A minibinder against a Photobacterium LysR substrate-binding domain-containing protein

The starting design is an 81-residue minibinder that lays two helices and their connecting loop against its target: NWEEFLRLLRRRERLIREYEDIAERIEEIQDILKNDDLSDRTKELLRLQLRFAKRMAKRVAEEIREIEREMRRARRDDDRD

The target is a LysR substrate-binding domain-containing protein from Photobacterium, possibly just one domain of it: MRSGQTGQLRLQAPPTFACRWLIPRMEQLHNSLPKLSLHIETTWLRSIHDHIQAETNQLVIHACINYPFNNLHAELLRKESLFVMVSPRYMARHGDIDCAKDLVGKTLIHTRVDGHIHWEAWAKAMGEEALDTSKGYEFETLDMALSAAENGLGVLVCDLLFALNALRNGRLVIPFKMPIVTGLRYLLLRHLNSSYQPLQQNYRQWLQQQIHQDNQDMAEYLTELGFDNQDQRKGI

Here is the predicted structure of the unmutated complex.
Amino acid sequence: MRSGQTGQLRLQAPPTFACRWLIPRMEQLHNSLPKLSLHIETTWLRSIHDHIQAETNQLVIHACINYPFNNLHAELLRKESLFVMVSPRYMARHGDIDCAKDLVGKTLIHTRVDGHIHWEAWAKAMGEEALDTSKGYEFETLDMALSAAENGLGVLVCDLLFALNALRNGRLVIPFKMPIVTGLRYLLLRHLNSSYQPLQQNYRQWLQQQIHQDNQDMAEYLTELGFDNQDQRKGI
Amino acid sequence: NWEEFLRLLRRRERLIREYEDIAERIEEIQDILKNDDLSDRTKELLRLQLRFAKRMAKRVAEEIREIEREMRRARRDDDRD
Repeated sequence: MRSGQTGQLRLQAPPTFACRWLIPRMEQLHNSLPKLSLHIETTWLRSIHDHIQAETNQLVIHACINYPFNNLHAELLRKESLFVMVSPRYMARHGDIDCAKDLVGKTLIHTRVDGHIHWEAWAKAMGEEALDTSKGYEFETLDMALSAAENGLGVLVCDLLFALNALRNGRLVIPFKMPIVTGLRYLLLRHLNSSYQPLQQNYRQWLQQQIHQDNQDMAEYLTELGFDNQDQRKGI
Repeated sequence: NWEEFLRLLRRRERLIREYEDIAERIEEIQDILKNDDLSDRTKELLRLQLRFAKRMAKRVAEEIREIEREMRRARRDDDRD
């Protein structure tokens, strides 16, 4: 008999994490954990505290700078690092972008994570007073903003993790080496008193292994672009 | 043993599909590079991304070869028993 444990696991995650990271991997997840029934929620409820307290077999992926919850177990998934990205199509139509000054007059595509507007954080970290971050397109999700950038609507600043497919297929490029670290962290949250379930533990291990591999792949990619740790500026 | 061989076979099939996905990415970048409207700078940026895709393909191909060696070992062990 080869039956494993079955059970439902609930995951609350940011919409872009679900759409750009998790869904493309669902076949691999099923092959690795065939008895898992994963219920994915992307709608923000009133608070993380209320959501997790209601279900003991709930996992939450939460992005925050300051972690205010004392009654939850938090496991680090990733520290946010923002990179300027643009489509080849946009540059062919609107000119090359070789440095921060070249962003002046370009159309910005805004994104927001945990209430923070990415272009504002980037511009503040770079001291770019001439960059007008009050104009441009604003979208509710990073996924929508990534799609707009891929269609040549403007220049985006975004974490590499969510742009992996766009970078891999050449729909977006990183035009110059000015990343920032924002202090925002993606955390995997669970209740301190949650029951151990082998299926939850197996999913957490799978998730961490996938993120670890992505971090290695991104580090190799950044090395080919000529980045090192001293190129990153602190934001927020 | 036979359970190990089947597990390796399924993993090999996943890696082959991953390799095919990377090959499609490589082809897409190469098609974009055919556009004469792109500046030399834009082409340089795309060639860096192409190099990254080729490294990923090489890694997957090496994993496939390693699995194929393991599959041959698992088959020989069954034949001896």

Every structure and change in binding described here is computed, not measured.

In the binder's second helix, Thr42, Leu45 and Leu46 cover a nonpolar patch formed by target Pro88, Met91, Val173 and Pro175. Binder Gln49 hydrogen-bonds to the target's backbone and Tyr221, while binder Arg41, Arg55 and Arg59 pair with target Asp98, Glu224 and Glu220. The first helix rests against target Arg168, Asn169 and Gly170. All substitutions are in the binder.

Do p.Arg25Lys, p.Leu46Glu and p.Arg59Lys together do anything to binding? Yes, they are predicted to weaken it. Binder Lys25 still touches target Arg168, and Lys59 keeps the salt bridge to target Glu220. Glu46 inherits leucine's place against target Pro88, Gly170 and Val173. A charge on that nonpolar surface is a likely cost, though it is not tested alone.

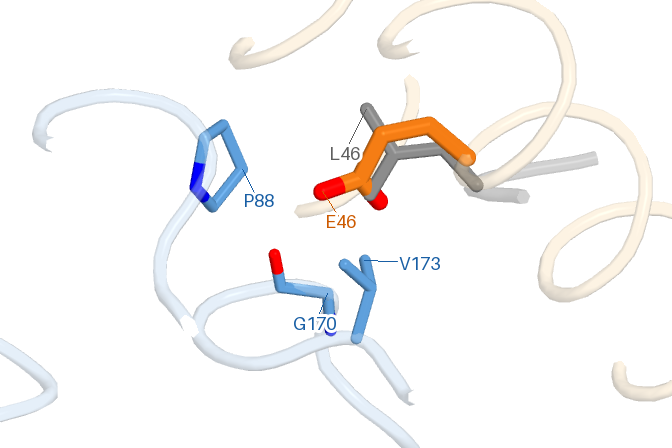
The p.Leu46Glu site, with the old side chain gray, the new one orange, and target Pro88, Gly170 and Val173 blue. Only one of the repeated predictions is pictured each time, with dashes for its possible hydrogen bonds; the discussion ignores those that don't recur across predictions.

For the candidate with p.Leu48His and p.Phe52Asn, which way does binding move, if at all? Downward, in the prediction. His48 adds hydrogen bonds to the target backbone, but Asn52 only grazes target Tyr221 and Glu224, where phenylalanine lay closely, and the binder shifts. The lost packing may outweigh the new bonds.

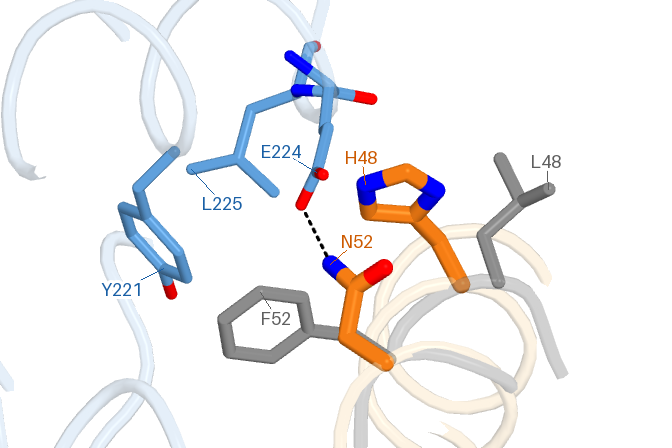
The p.Phe52Asn and p.Leu48His sites beside target Tyr221, Glu224 and Leu225, with the old binder overlaid on the new pose.

Can p.Leu45Gly with p.Arg55Glu out-bind the starting design? No, it is predicted to fall far short, and the binder cannot be placed reliably. Glycine removes the side chain that covered target Val173 and Pro175 and may loosen the helix, while glutamate could repel target Glu224, the arginine's partner.

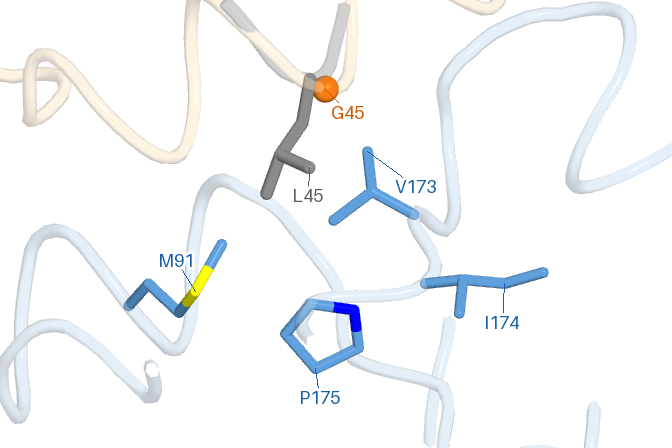
The p.Leu45Gly site, overlaid on the earlier pose, with target Met91, Val173, Ile174 and Pro175.

Do p.Ile32Lys and p.Arg41His make a stronger binder or a weaker one? Neither, as predicted binding is about equal. Lys32 keeps the contact with target Gly170. His41 trades the salt bridge with target Asp98 for a hydrogen bond and bonds to the backbone of target Ile97 as well as Pro175, which may compensate. The starting design remains the current lead.

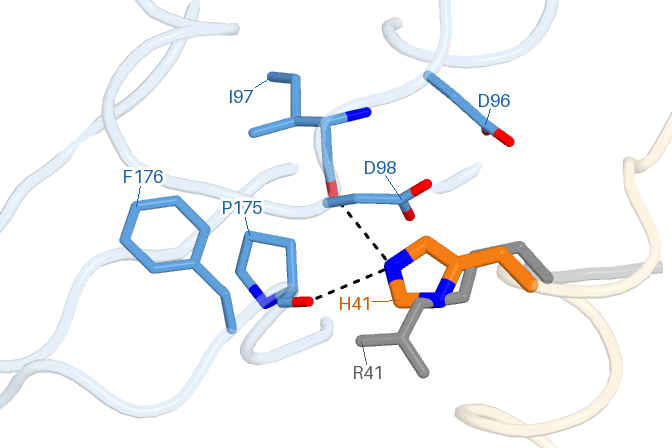
The p.Arg41His site among target Asp96, Ile97, Asp98, Pro175 and Phe176.

Does p.Leu48Thr affect binding at all? Yes, it is predicted to strengthen it. Threonine touches target Leu225 as leucine did, but the binder settles differently. Its Arg14 and Asp21 gain salt bridges to target Glu27 and Arg171, while a few packing contacts disappear. The benefit probably comes from this repositioning, and the candidate becomes the current lead.

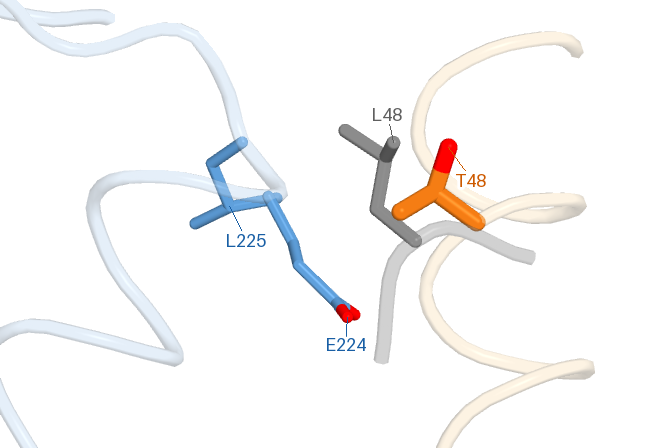
The p.Leu48Thr site beside target Glu224 and Leu225.

In which direction, if any, does p.Leu46Tyr take binding? Sharply downward, by prediction. Leucine rested on target Pro88, whereas the tyrosine candidate has no dependable bound arrangement. The polar hydroxyl may be poorly accommodated in this nonpolar patch.

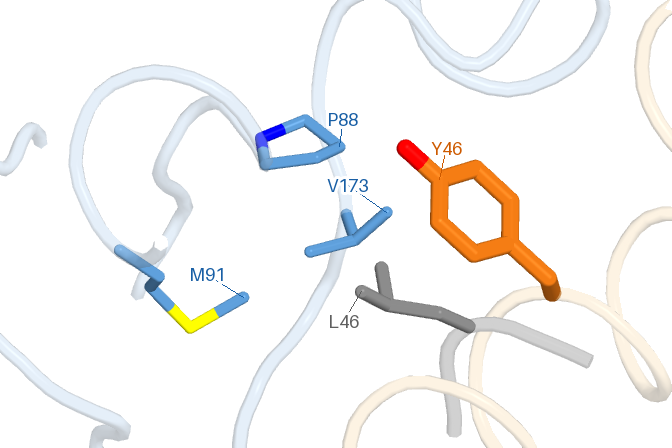
The p.Leu46Tyr site with target Pro88, Met91 and Val173.

Can p.Arg41Leu out-bind the current lead? No, its computed binding is far weaker. Leucine still touches target Asp98 but loses both that salt bridge and the hydrogen bond to the backbone of target Pro175. Given the earlier tolerance of histidine, this position seems to need a hydrogen-bond donor.

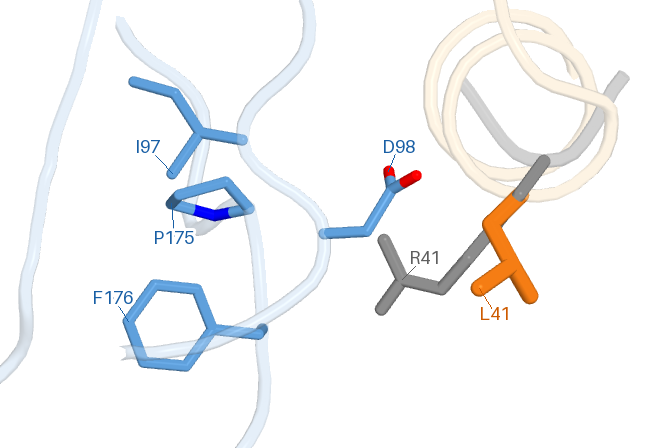
The p.Arg41Leu site with target Ile97, Asp98, Pro175 and Phe176.

Is the candidate with p.Glu28Arg, p.Leu46Tyr and p.Thr48Val stronger or weaker? Much weaker, as modelled, with no trustworthy placement. Arg28 puts a like charge where glutamate paired with target Arg89, and Val48 removes a hydroxyl near target Leu225. Tyr46 was already damaging alone, so neither companion can be judged.

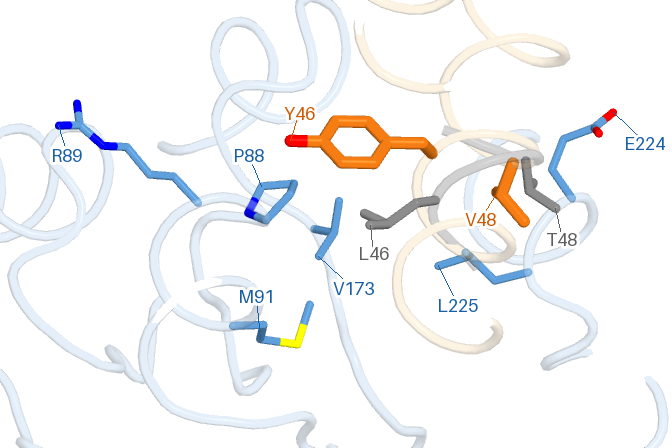
The p.Leu46Tyr and p.Thr48Val sites with target Pro88, Arg89, Met91, Val173, Glu224 and Leu225.

Does p.Leu45Phe make any difference? Yes, it greatly weakens predicted binding and leaves the binder's position uncertain. Leucine fitted against target Val173 and Pro175, where an aromatic ring may be too large or rigid despite being nonpolar.

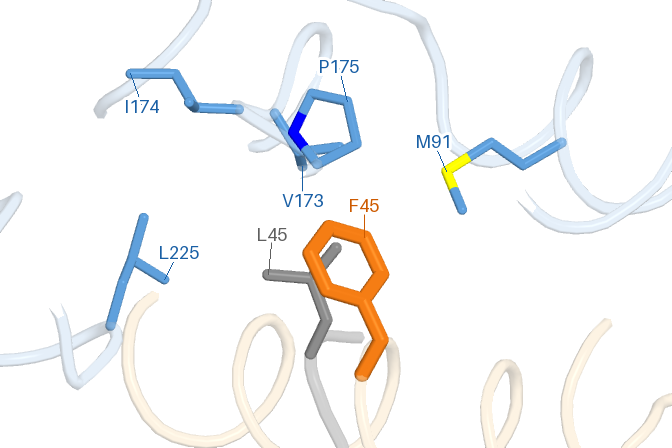
The p.Leu45Phe site with target Met91, Val173, Ile174, Pro175 and Leu225.

Which way, if either, does p.Arg51Lys move binding? There is no appreciable predicted change. Neither side chain holds a lasting contact with the target, and the charge is conserved. The current lead keeps its arginine.

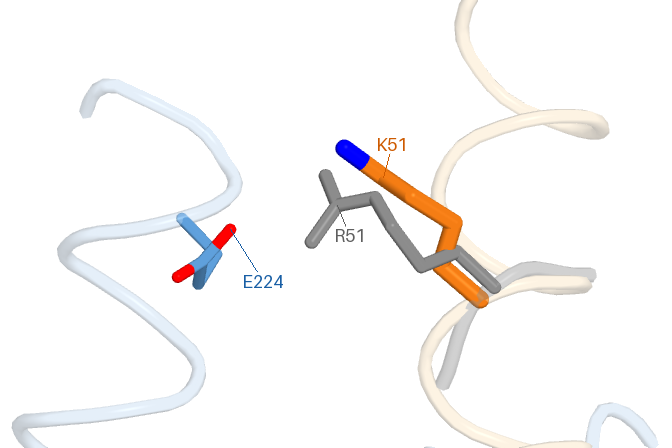
The p.Arg51Lys site with target Glu224.

Can p.Ser39Ala beat the current lead? No, it falls short in the prediction. The loop's backbone hydrogen bond to target Asp96 gives way to simple contact, and binder Arg41 loses its bond to target Pro175. Serine may help hold this polar corner in shape.

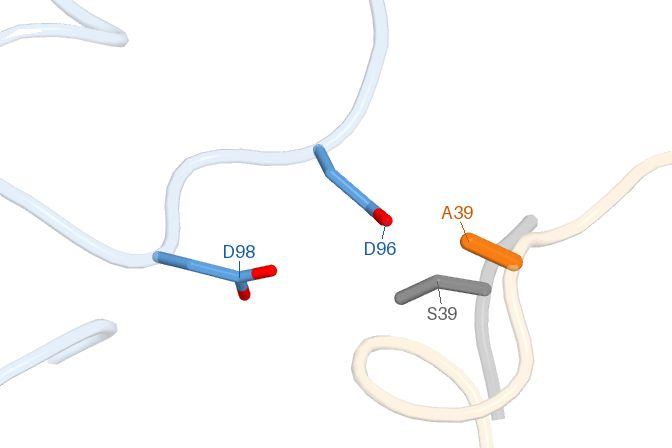
The p.Ser39Ala site beside target Asp96 and Asp98.

Which better describes the candidate with p.Glu28Gln, p.Ile29Pro and p.Asn35Val, stronger or weaker? Far weaker, as computed. Binder positions 28 and 29 leave target Arg89, Pro88 and Gly170 for target Asn169, while position 35 still makes no steady contact. The shifted binder loses its salt bridges to target Arg89, Glu27 and Arg171. Both the missing charge and proline's tendency to break helices could contribute.

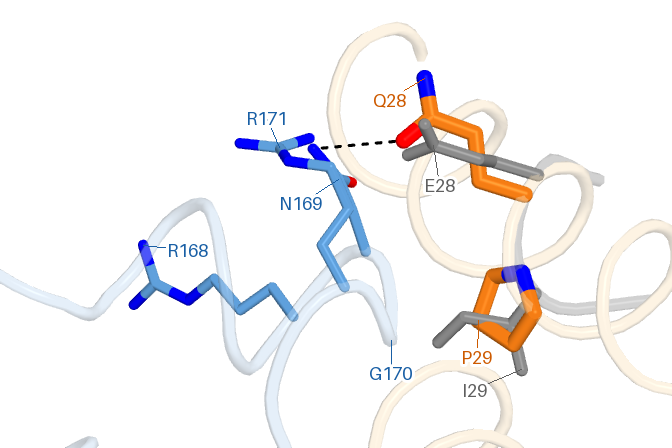
The p.Ile29Pro and p.Glu28Gln sites near target Arg168 through Arg171, with the old binder overlaid on the new pose.

Do p.Arg11Asn, p.Leu38Arg and p.Ala53Trp alter binding? Yes, predicted binding drops steeply, and no reliable complex emerges. Binder Arg11 had paired with target Glu27, Leu38 only brushed the surface, and Ala53 sat close against target Arg168 and Asn169. Crowding by tryptophan is plausible, but the three effects cannot be separated.

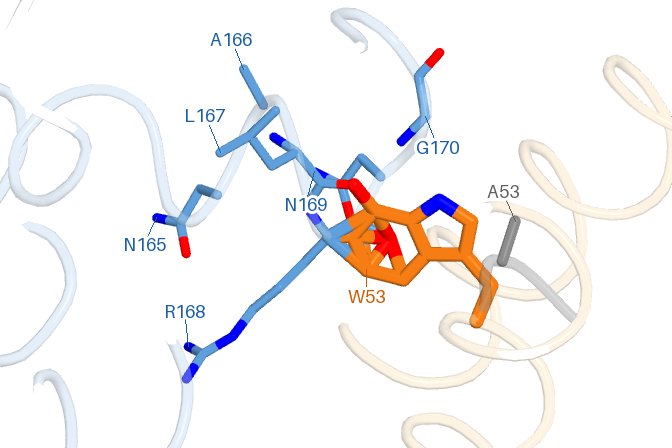
The p.Ala53Trp site beside target Asn165 through Gly170.

Where does binding go with p.Arg14Tyr, p.Thr42Met and p.Phe52Lys? Far downward, by prediction, with the binding geometry unresolved. The binder gives up the charge that paired with target Glu27, a small polar residue that hydrogen-bonded to target Asp96 and Asp98, and the ring against target Tyr221. Any of these losses could matter.

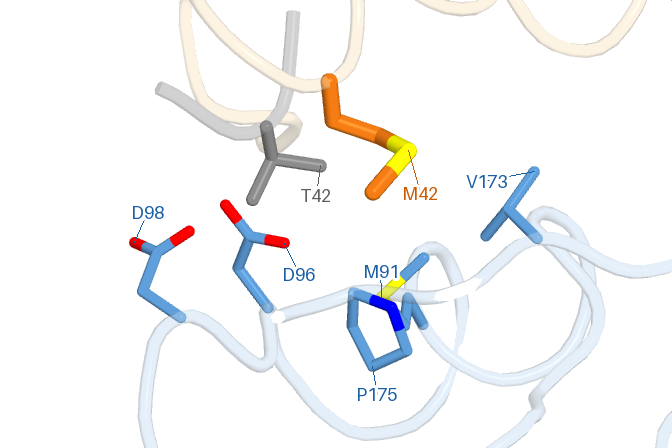
The p.Thr42Met site with target Met91, Asp96, Asp98, Val173 and Pro175.

Can p.Leu38Asp bind more tightly than the current lead? No, it is predicted to bind less well. Leucine only skimmed target Met91, Ala92 and Asp96, and aspartate finds no stable partner. Yet the binder moves and loses its salt bridges to target Glu27 and Arg171, which the local contacts do not explain.

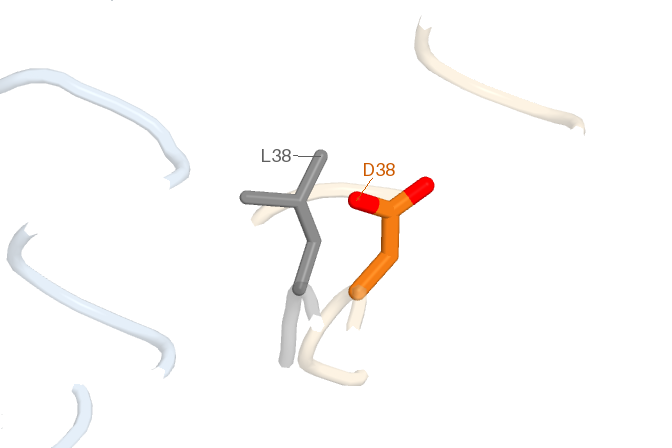
The p.Leu38Asp site, with the old binder overlaid on the new pose and no target residue near enough to draw.

Do p.Arg25Asn and p.Leu46Phe give a stronger binder or a weaker one? A stronger one, as modelled, and both enter the current lead. Asn25 removes a positive charge near target Arg89 and hydrogen-bonds to the backbone of target Asn169. Phe46 keeps leucine's contact with target Pro88 and adds target Met91. Either could supply the gain. The tolerated ring suggests that tyrosine's hydroxyl was the earlier problem, although position 25 also differs.

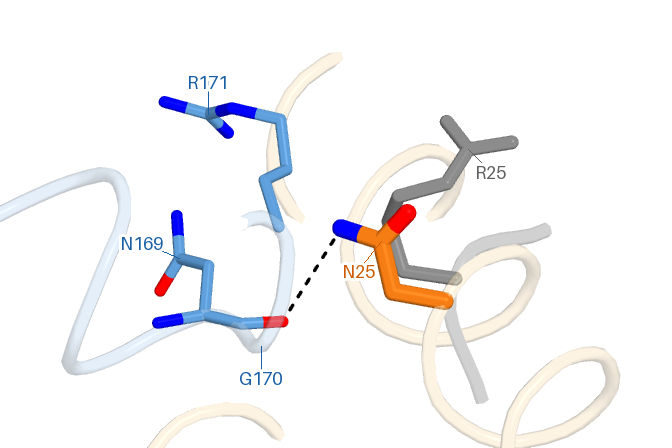
The p.Arg25Asn site beside target Asn169, Gly170 and Arg171.

Do p.Ile22Thr, p.Phe52Ile and p.Met56Phe do anything to binding? Yes, they are predicted to strengthen it, and all are kept. Thr22 retains contact with target Asn169. Ile52 stays against target Arg168, Tyr221 and Glu224, exchanging Glu220 for Leu225. Phe56 covers target Asn169 as well as Arg168, which methionine already touched. Better packing may explain the gain, but no single substitution can be credited.

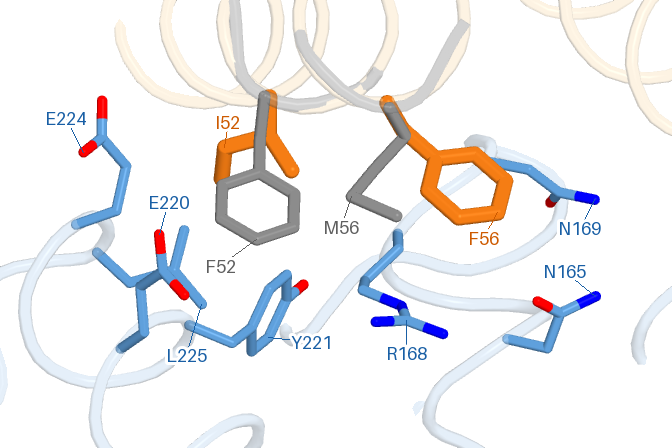
The p.Phe52Ile and p.Met56Phe sites with target Asn165, Arg168, Asn169, Glu220, Tyr221, Glu224 and Leu225.

This candidate is the best overall, with a confidently modelled interface and far stronger predicted binding than the start. It carries p.Ile22Thr, p.Arg25Asn, p.Leu46Phe, p.Leu48Thr, p.Phe52Ile and p.Met56Phe: NWEEFLRLLRRRERLIREYEDTAENIEEIQDILKNDDLSDRTKELFRTQLRIAKRFAKRVAEEIREIEREMRRARRDDDRD

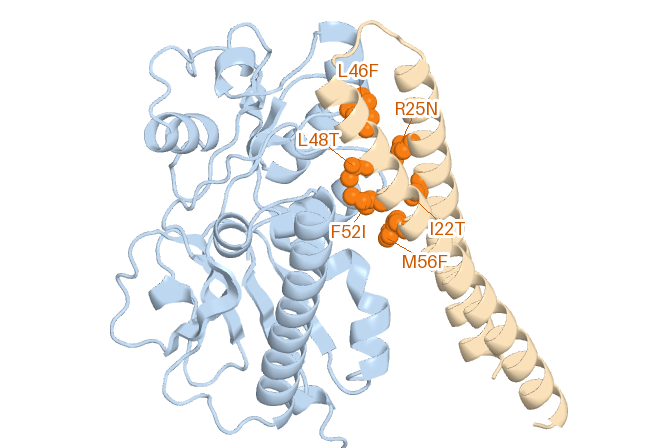
The final complex, with the target pale blue, the binder pale orange and the substituted side chains as orange spheres.

Against this target, the predictions favor a closely fitted nonpolar core, with binder Leu45 on target Val173 and Pro175 and binder Phe46 on target Pro88 and Met91. Further along, they favor Thr48, the only substitution to help when tried alone, and nonpolar side chains at binder positions 52 and 56. Binder Gln49 keeps its hydrogen bond to target Tyr221 but is never varied.

Around that core, they favor binder Ser39, Thr42 and a hydrogen-bond donor at 41 facing target Asp96 and Asp98, a neutral polar residue at binder position 25, and salt bridges from binder Arg14, Asp21 and Glu28 to target Glu27, Arg171 and Arg89. Single substitutions argue against binder Asp38, Ala39, Leu41, Phe45 and Tyr46. Combined ones argue, less certainly, against Pro29, Gly45, Glu46, a polar residue at 52 and bulk at 53.